A minibinder for a phage ABA sandwich domain

A tryptophan on a beta strand marks one side of this binding site, which continues across neighbouring strands to a helix lined with hydrophobic residues and lysines. The target is a phage ABA sandwich domain-containing protein from Desulfovibrio piger, and the binder has 78 residues. All structures and outcomes here are model predictions, unverified by experiment.

Target sequence: MATQDAFKNEMSEENLVDAGLAAIFGWTDIEQTDFGAVVGKSPETCCTENIPRPSKNIASFHTLLKRAVKERKLNIRLAWDDGFFVQADDGVYVATDTEQSLLKAGASAIHAVLSMYDDVPAAQNTEHTENGEEL

Starting binder sequence: MKFPIIFIWISYVDDKIDVELIYIRDLSPEQREAMNETGQSEFEELALEFAKADLSPEEMKKLEEKLENGEDVRLRID

Structure prediction before any mutation:
Amino acid sequence: MATQDAFKNEMSEENLVDAGLAAIFGWTDIEQTDFGAVVGKSPETCCTENIPRPSKNIASFHTLLKRAVKERKLNIRLAWDDGFFVQADDGVYVATDTEQSLLKAGASAIHAVLSMYDDVPAAQNTEHTENGEEL
Amino acid sequence: MKFPIIFIWISYVDDKIDVELIYIRDLSPEQREAMNETGQSEFEELALEFAKADLSPEEMKKLEEKLENGEDVRLRID
């Protein structure tokens, strides 16, 4: 069987969660490469790079936790009870997840809370007249 | 076999990130070894990740000693 069809397979749940978090924190042009890597344009460097992988990498997860807590004011509780339980709470929304991977449980719970806001693009005035003299 | 629950609370208080790692009970060496087999050491590793940016080498060593002894830890970091 040719492997080319495998390159068009849907993203894994972990890739979708990490991509969603990257987008929430300002990454753009996010895509999965033919080899399964997930890349995007970094808001900090403006270069195309591998996105952070909080579901797979503890340093990335630590960075996610700091941003979620400091910038988005989440309260986060992590516990072990026959699996890694994570609860994320911003005082309005609460989400939990339990997985055999702490990183996956944490990324998923945080993503679930923060994704409640990404359907409301910005309170900023996006209805201002665009500089659209071009096509 | 039942293991003590470890939990971590992370919040933003007074312009600092507040991280608490709390052991439910003191652990024997045998209980800690079994907990590491179930992945509880990831909580300890996470606490060390938070500390790296803000703690001096001496403070890091003291934190590592507390974790080895199963003592509760509280960090306040930027």
């Amino acid at each position: 069987m040719a492997t080319q069809d495998a390159f068009k397979n849907e993203m894994s749940e972990e890739n979708l969660v990490d991509a969603g978090l990257a987008a929430i924190f300002g990454w753009t042009d996010i895509e999965q490469t033919d080899f399964g890597a997930v890349v995007g344009k970094s808001p900090e460097t403006c270069c195309t790079e591998n996105i952070p992988r909080p579901s797979k990498n503890i340093a990335s997860f630590h960075t996610l936790l700091k941003r979620a807590v400091k910038e988005r004011k989440l309260n986060i509780r992590l516990a072990w009870d026959d699996g890694f339980f994570v609860q994320a709470d911003d005082g309005v929304y609460v989400a939990t997840d339990t997985e055999q991977s702490l990183l996956k449980a944490g990324a998923s719970a945080i993503h679930a809370v923060l994704s409640m806001y990404d359907d409301v693009p910005a309170a900023q005035n996006t209805e201002h007249t665009e500089n659209g003299e071009e096509l | 076999m039942k293991f003590p629950i470890i939990f971590i609370w992370i919040s933003y208080v007074d312009d600092k990130i507040d991280v608490e790692l709390i052991y439910i009970r003191d652990l024997s060496p045998e209980q800690r070894e079994a907990m590491n087999e179930t992945g509880q050491s990831e909580f300890e590793e996470l606490a060390l990740e938070f500390a790296k940016a803000d703690l001096s080498p001496e403070e890091m060593k003291k934190l590592e000693e507390k974790l080895e002894n199963g003592e509760d830890v509280r960090l306040r970091i930027d």

The binder's first strand pairs with the target's through backbone hydrogen bonds to Ile76, Leu78 and that tryptophan, Trp80. The binder's first helix lies alongside, reaching from target Phe84 to target His62. Each variant carries several binder substitutions and is compared with the incumbent, the best design so far.

Together, W9D, I17D and F43W seem to hurt predicted binding badly. Binder Trp9 rests against target Arg77, and binder Ile17 against target Lys66, Val69 and Lys70; the short, charged aspartates keep none of this despite the positive residues nearby. The bulkier binder Trp43 still reaches target Leu78, Phe84 and Leu102 but loses Ala79 and Trp80. A new hydrogen bond from binder Glu42 to target Ser101 evidently does not compensate.

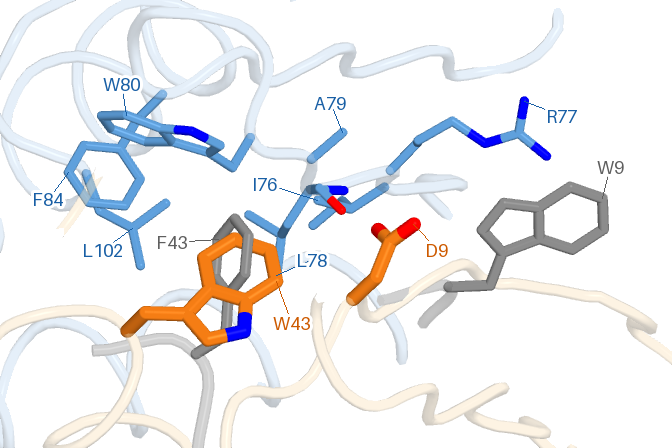
F43W and W9D near target Arg77, Leu78, Trp80 and Phe84, with old side chains in gray, new ones in orange and target residues in blue. Throughout, dashed lines are the polar contacts of just the one model drawn; only those that persist from model to model count as bonds in the text.

When introduced into the starting binder, S11K, L27A and E42D have essentially no effect on predicted binding. Binder position 11 only grazes the target as serine or lysine, and position 27 lies in a loop without lasting contact. The shorter binder Asp42 keeps target Phe84 and gives up Leu102, apparently at little cost. The starting design remains the incumbent.

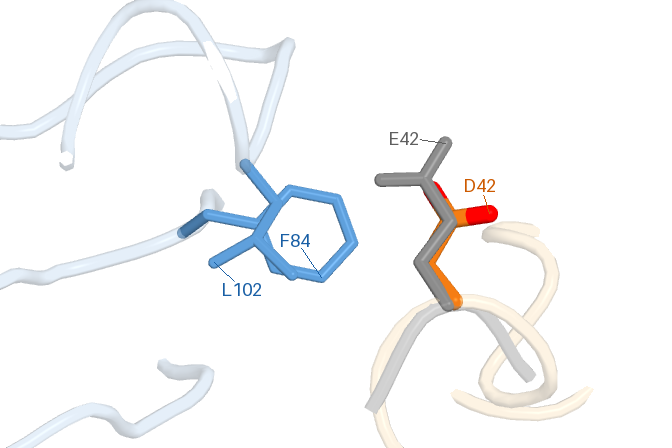
E42D beside target Phe84 and Leu102.

S11I, G39I, E42Q and F50L are expected to leave binding about as it is. Binder Ile11 now meets target Asn75, and binder Ile39 adds a side chain against target Trp80 and Phe84. However, binder Gln42 loses target Leu102, and binder Leu50 loses target His62 while retaining Leu65 and Lys66 and adding a backbone hydrogen bond to the latter. Gains and losses may cancel, and nothing is carried forward.

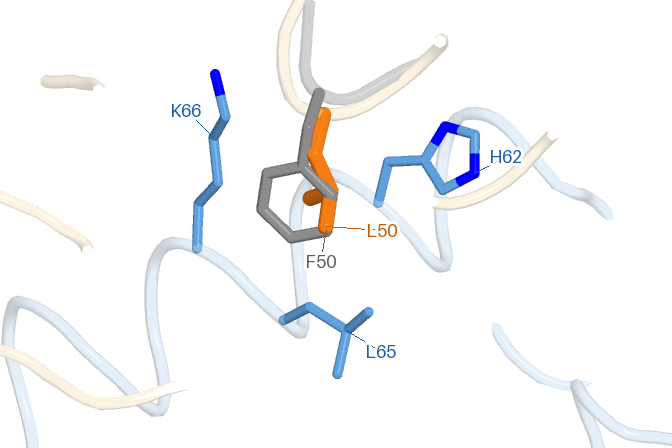
F50L beside target His62, Leu65 and Lys66.

Predicted binding after M1P, F7E, S11K and E42A is stronger. Binder Glu7 keeps the old phenylalanine's contact with target Ala79 and adds a salt bridge to Arg77. Binder Ala42 touches target Phe84 and Leu102 as glutamate did, without bringing a charge to those nonpolar residues. Binder Lys11 leans on target Asn75, while Pro1 stays clear of the interface. The salt bridge and the alanine are plausible sources of the gain, though neither is tested alone. This variant becomes the incumbent.

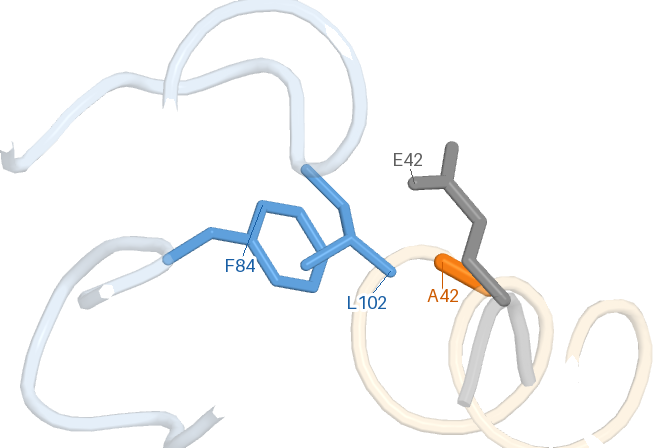
E42A beside target Phe84 and Leu102.

With E7F, W9M, Y12E and K62A, the binder is expected to bind less tightly. Restoring binder Phe7 removes the salt bridge to target Arg77, although binder Met9 still lies against that arginine. Binder Tyr12 spans target Val69, Lys70 and Lys73, whereas Glu12 forms a salt bridge with Lys73 and lets go of the others. Binder position 62 has no lasting contact either way. The new ion pair seems insufficient to replace what is lost.

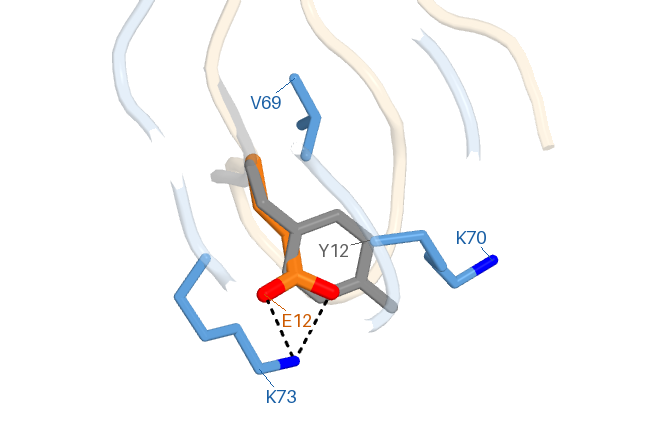
Y12E beside target Val69, Lys70 and Lys73.

The combination of I5P, R74T and D78N seems to help predicted binding. Binder positions 5 and 74 make no sustained contact before or after. At the binder's C terminus, Asp78 only brushes target Lys70, while Asn78 makes a backbone hydrogen bond with target Lys66. Binder Ile10 also gains contact with target Leu78. These small shifts only partly explain the improvement; proline might also stiffen its loop. All three substitutions enter the incumbent.

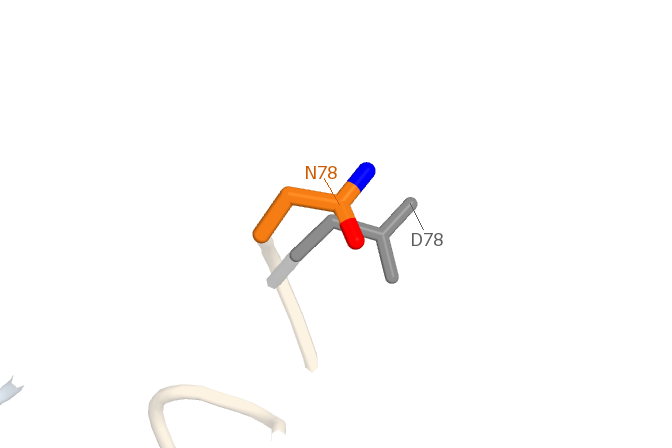
D78N, with no target residue close enough to be drawn.

When introduced into this incumbent, I10L, M35I and F43R severely impair predicted binding. Binder Phe43 sits among target Leu78, Ala79, Trp80, Phe84 and Leu102, and arginine, poorly suited to such nonpolar surroundings, holds none of them. Binder Leu10 retains the backbone bond to target Ile76 but lies against that residue instead of Leu65, Val69 and Leu78. Binder Ile35 loses the methionine's contact with target Trp80. The whole binder shifts, suggesting that its hydrophobic footing is disturbed.

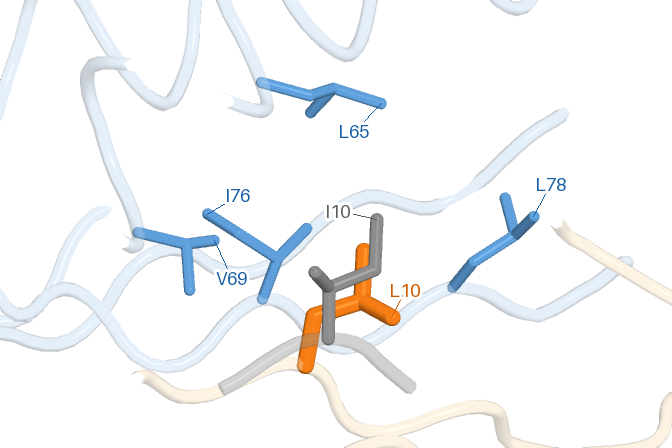
I10L among target Leu65, Val69, Ile76 and Leu78.

I8L, W9G, A42E and D54N are expected to weaken binding greatly. Binder Leu8 preserves both backbone and side-chain contact with target Leu78. Binder Gly9, however, scarcely reaches target Arg77, and glycine generally destabilizes strands. Binder Glu42 loses target Leu102. In the incumbent, binder Asp54 hydrogen-bonds to target His62 and forms a salt bridge with Lys66; neutral Asn54 does neither. The damage may be spread over several sites.

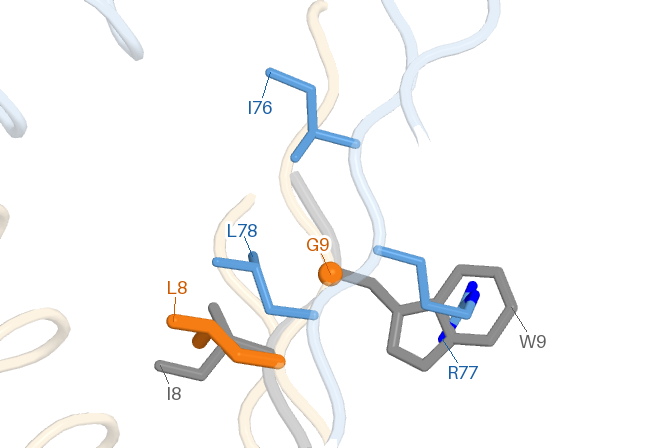
I8L and W9G along target Ile76, Arg77 and Leu78.

Modelled binding after W9A, Y12L, A42W and E49Y is much weaker. Binder Ala9 offers little of the surface that tryptophan lays against target Arg77. Binder Trp42 leaves target Phe84 and Leu102 for Ile58 and Leu103, perhaps because it cannot fit where alanine sits. Binder Leu12 keeps the tyrosine's partners, and binder Tyr49 adds target Ala59 to Ile58 and His62, so the contacts point more toward positions 9 and 42.

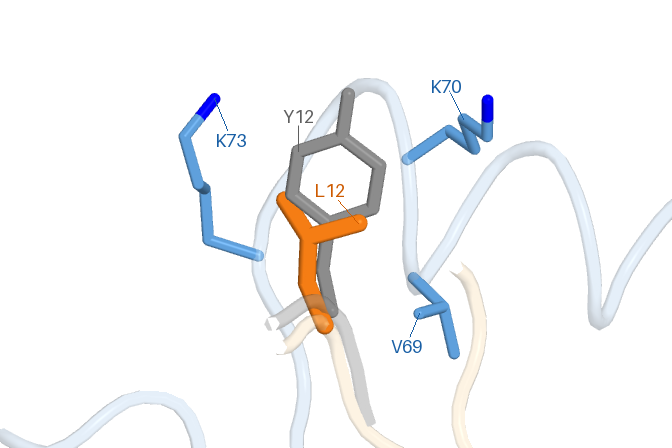
Y12L beside target Val69, Lys70 and Lys73.

With I8M, E45I and F50E, the binder is expected to bind far less tightly. The model cannot place it reliably, so the new contacts are unknown. In the incumbent, binder Ile8 meets target Leu78, binder Glu45 meets target Ile58, and binder Phe50 covers target His62, Leu65 and Lys66. Putting a charge against Leu65 is a plausible cause, though the other substitutions may contribute.

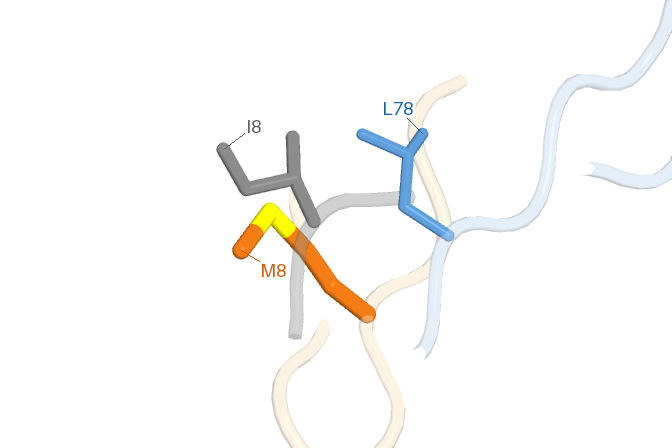
I8M beside target Leu78.

Combining I8L, W9E, Y12E and D54N seems to hurt predicted binding substantially. Binder Leu8 again holds target Leu78. Binder Glu9 touches target Arg77 but forms no salt bridge, and binder Glu12 keeps only an ion pair with target Lys73. Binder Asn54 again drops target His62 and Lys66, and binder Asn78 loses its bond to Lys66. Matching the target's positive charge seems unable to make up for the missing rings and polar links.

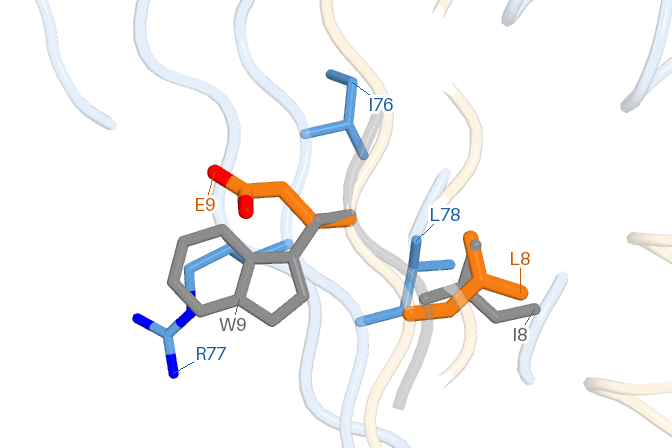
I8L and W9E along target Ile76, Arg77 and Leu78.

When introduced into the incumbent, I17A, E45D and L46A sharply impair predicted binding. Each shortens a side chain facing the target helix. Binder Leu46 nestles against target Ile58, Phe61 and Leu65, while alanine merely grazes Leu102. Binder Ala17 loses target Lys66 and hardly reaches Val69 and Lys70, and binder Asp45 falls short of target Ile58. The likely cost is a hydrophobic face left poorly covered.

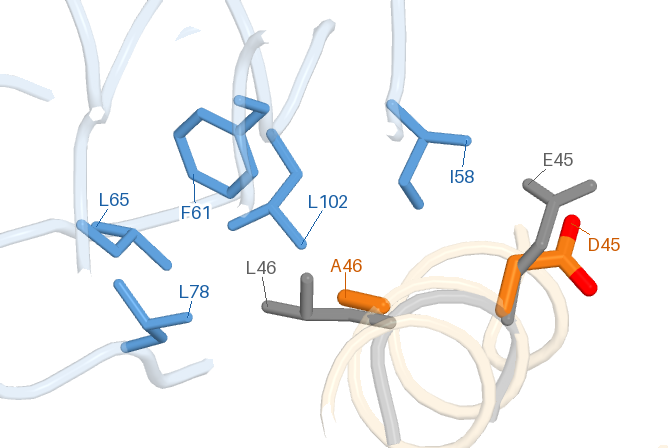
L46A and E45D near target Ile58, Phe61, Leu65 and Leu102.

I10N, K11Y, M35Y and N78E are expected to weaken binding drastically. No dependable arrangement of the complex emerges, so only the old contacts offer clues. Binder Ile10 lies among target Leu65, Val69 and Leu78, an unfavorable setting for polar asparagine. Binder Met35 touches target Trp80 and binder Asn78 bonds to target Lys66, so those changes may also matter, while binder Lys11 has little contact to lose.

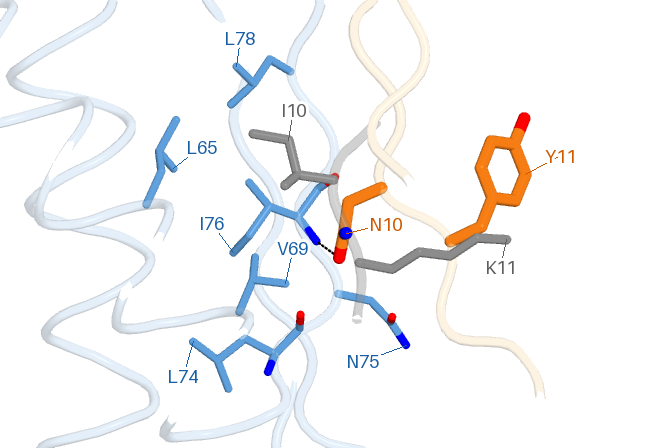
I10N and K11Y near target Leu65, Val69, Asn75, Ile76 and Leu78.

Predicted binding after K11Q, E45Y and F50L is weaker. Binder Gln11 stays peripheral, and binder Tyr45 only skims target Ile58. Binder Leu50 now keeps target His62 but loses Leu65 and Lys66, the reverse of its earlier behaviour, and binder Ile10, Ala42 and Leu46 each shed a hydrophobic contact. Leucine seems to cover only part of the phenylalanine's patch, but since it also appears in a neutral variant, its cost may depend on context.

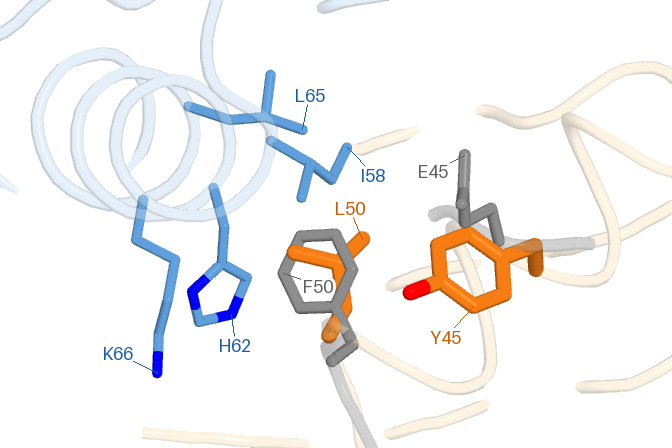
F50L and E45Y near target Ile58, His62, Leu65 and Lys66.

With W9L, Y12E and G39A, the binder is expected to bind less tightly. Binder Leu9 maintains contact with target Arg77, and binder Ala39 meets target Trp80 and Phe84 more fully than glycine. Binder Glu12 once more trades the tyrosine's broad contact for a salt bridge to target Lys73, and binder Met35 slips off target Trp80. Every variant containing Y12E fares worse, but each also replaces Trp9, so their effects cannot be separated.

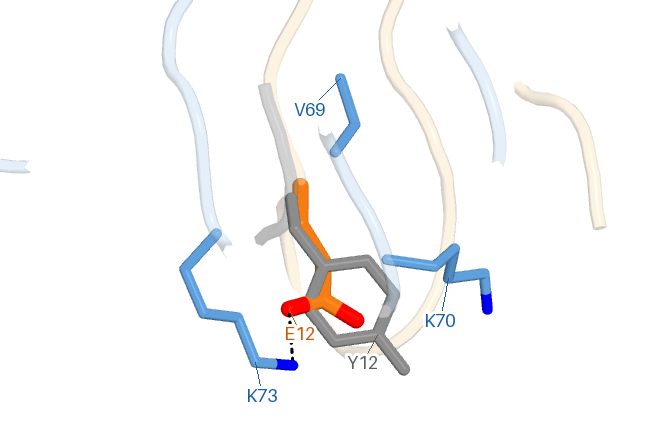
Y12E beside target Val69, Lys70 and Lys73.

Together, E7L, I17R and E49F seem to hurt predicted binding severely. The binder's placement becomes too uncertain to assign contacts. Binder Leu7 cannot form the salt bridge to target Arg77, and binder Arg17 would put positive charge near target Lys66 and Lys70, where isoleucine lies against them and Val69. Binder Phe49 replaces a glutamate beside target Ile58 and His62. Charge mismatch is a reasonable but unconfirmed explanation.

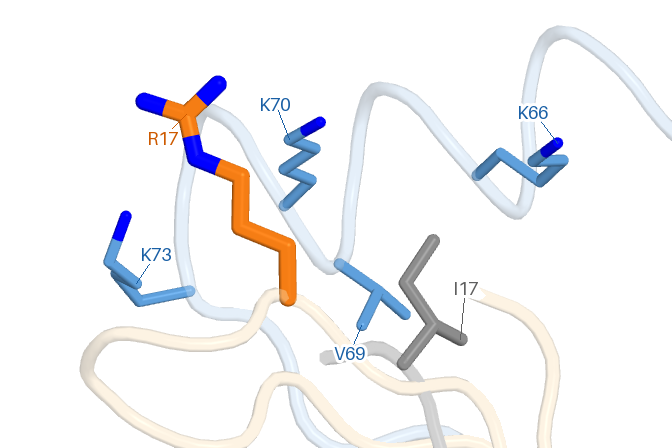
I17R, with the variant laid onto the incumbent's pose, near target Lys66, Val69, Lys70 and Lys73.

The best design overall carries M1P, F7E, S11K and E42A, followed by I5P, R74T and D78N. It is predicted to bind far better than the start, with a confidently modelled interface.

Final binder sequence: PKFPPIEIWIKYVDDKIDVELIYIRDLSPEQREAMNETGQSAFEELALEFAKADLSPEEMKKLEEKLENGEDVTLRIN

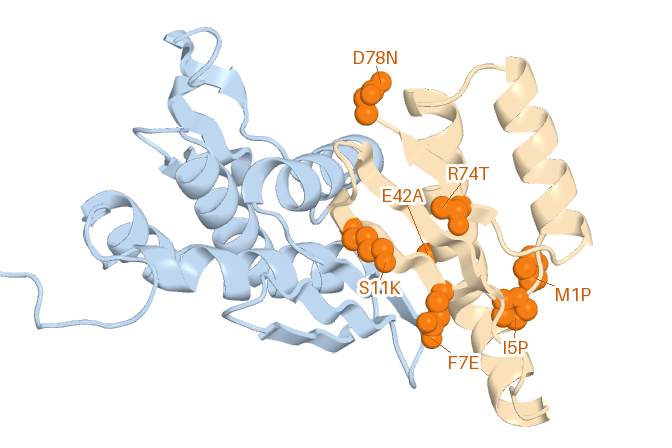
The final complex, with the target in pale blue, the binder in pale orange and side chains that differ from the start as orange spheres.

For this target, the predictions favor strand pairing through binder Ile8 and Ile10, backed by well-fitted hydrophobic side chains, though no substitution is tested alone. Binder Phe43 fills the patch around target Leu78, Trp80 and Phe84, with a small alanine beside it at position 42. Binder Ile10, Ile17, Leu46 and Phe50 cover the target helix around Leu65 and Val69, while the rings of binder Trp9 and Tyr12 lie against target Arg77 and the Lys70 and Lys73 pair, respectively. Acidic residues suit the rim: binder Glu7 at target Arg77, binder Asp54 at target His62 and Lys66, and binder Glu45 and Glu49 near target Ile58. Binder position 11 appears tolerant. The predictions argue against charged or polar side chains at binder positions 10, 17, 43 and 50, against shrinking positions 9, 17 and 46, against tryptophan at 42 or 43, and against giving up an aromatic ring merely to place an acid near a positive charge.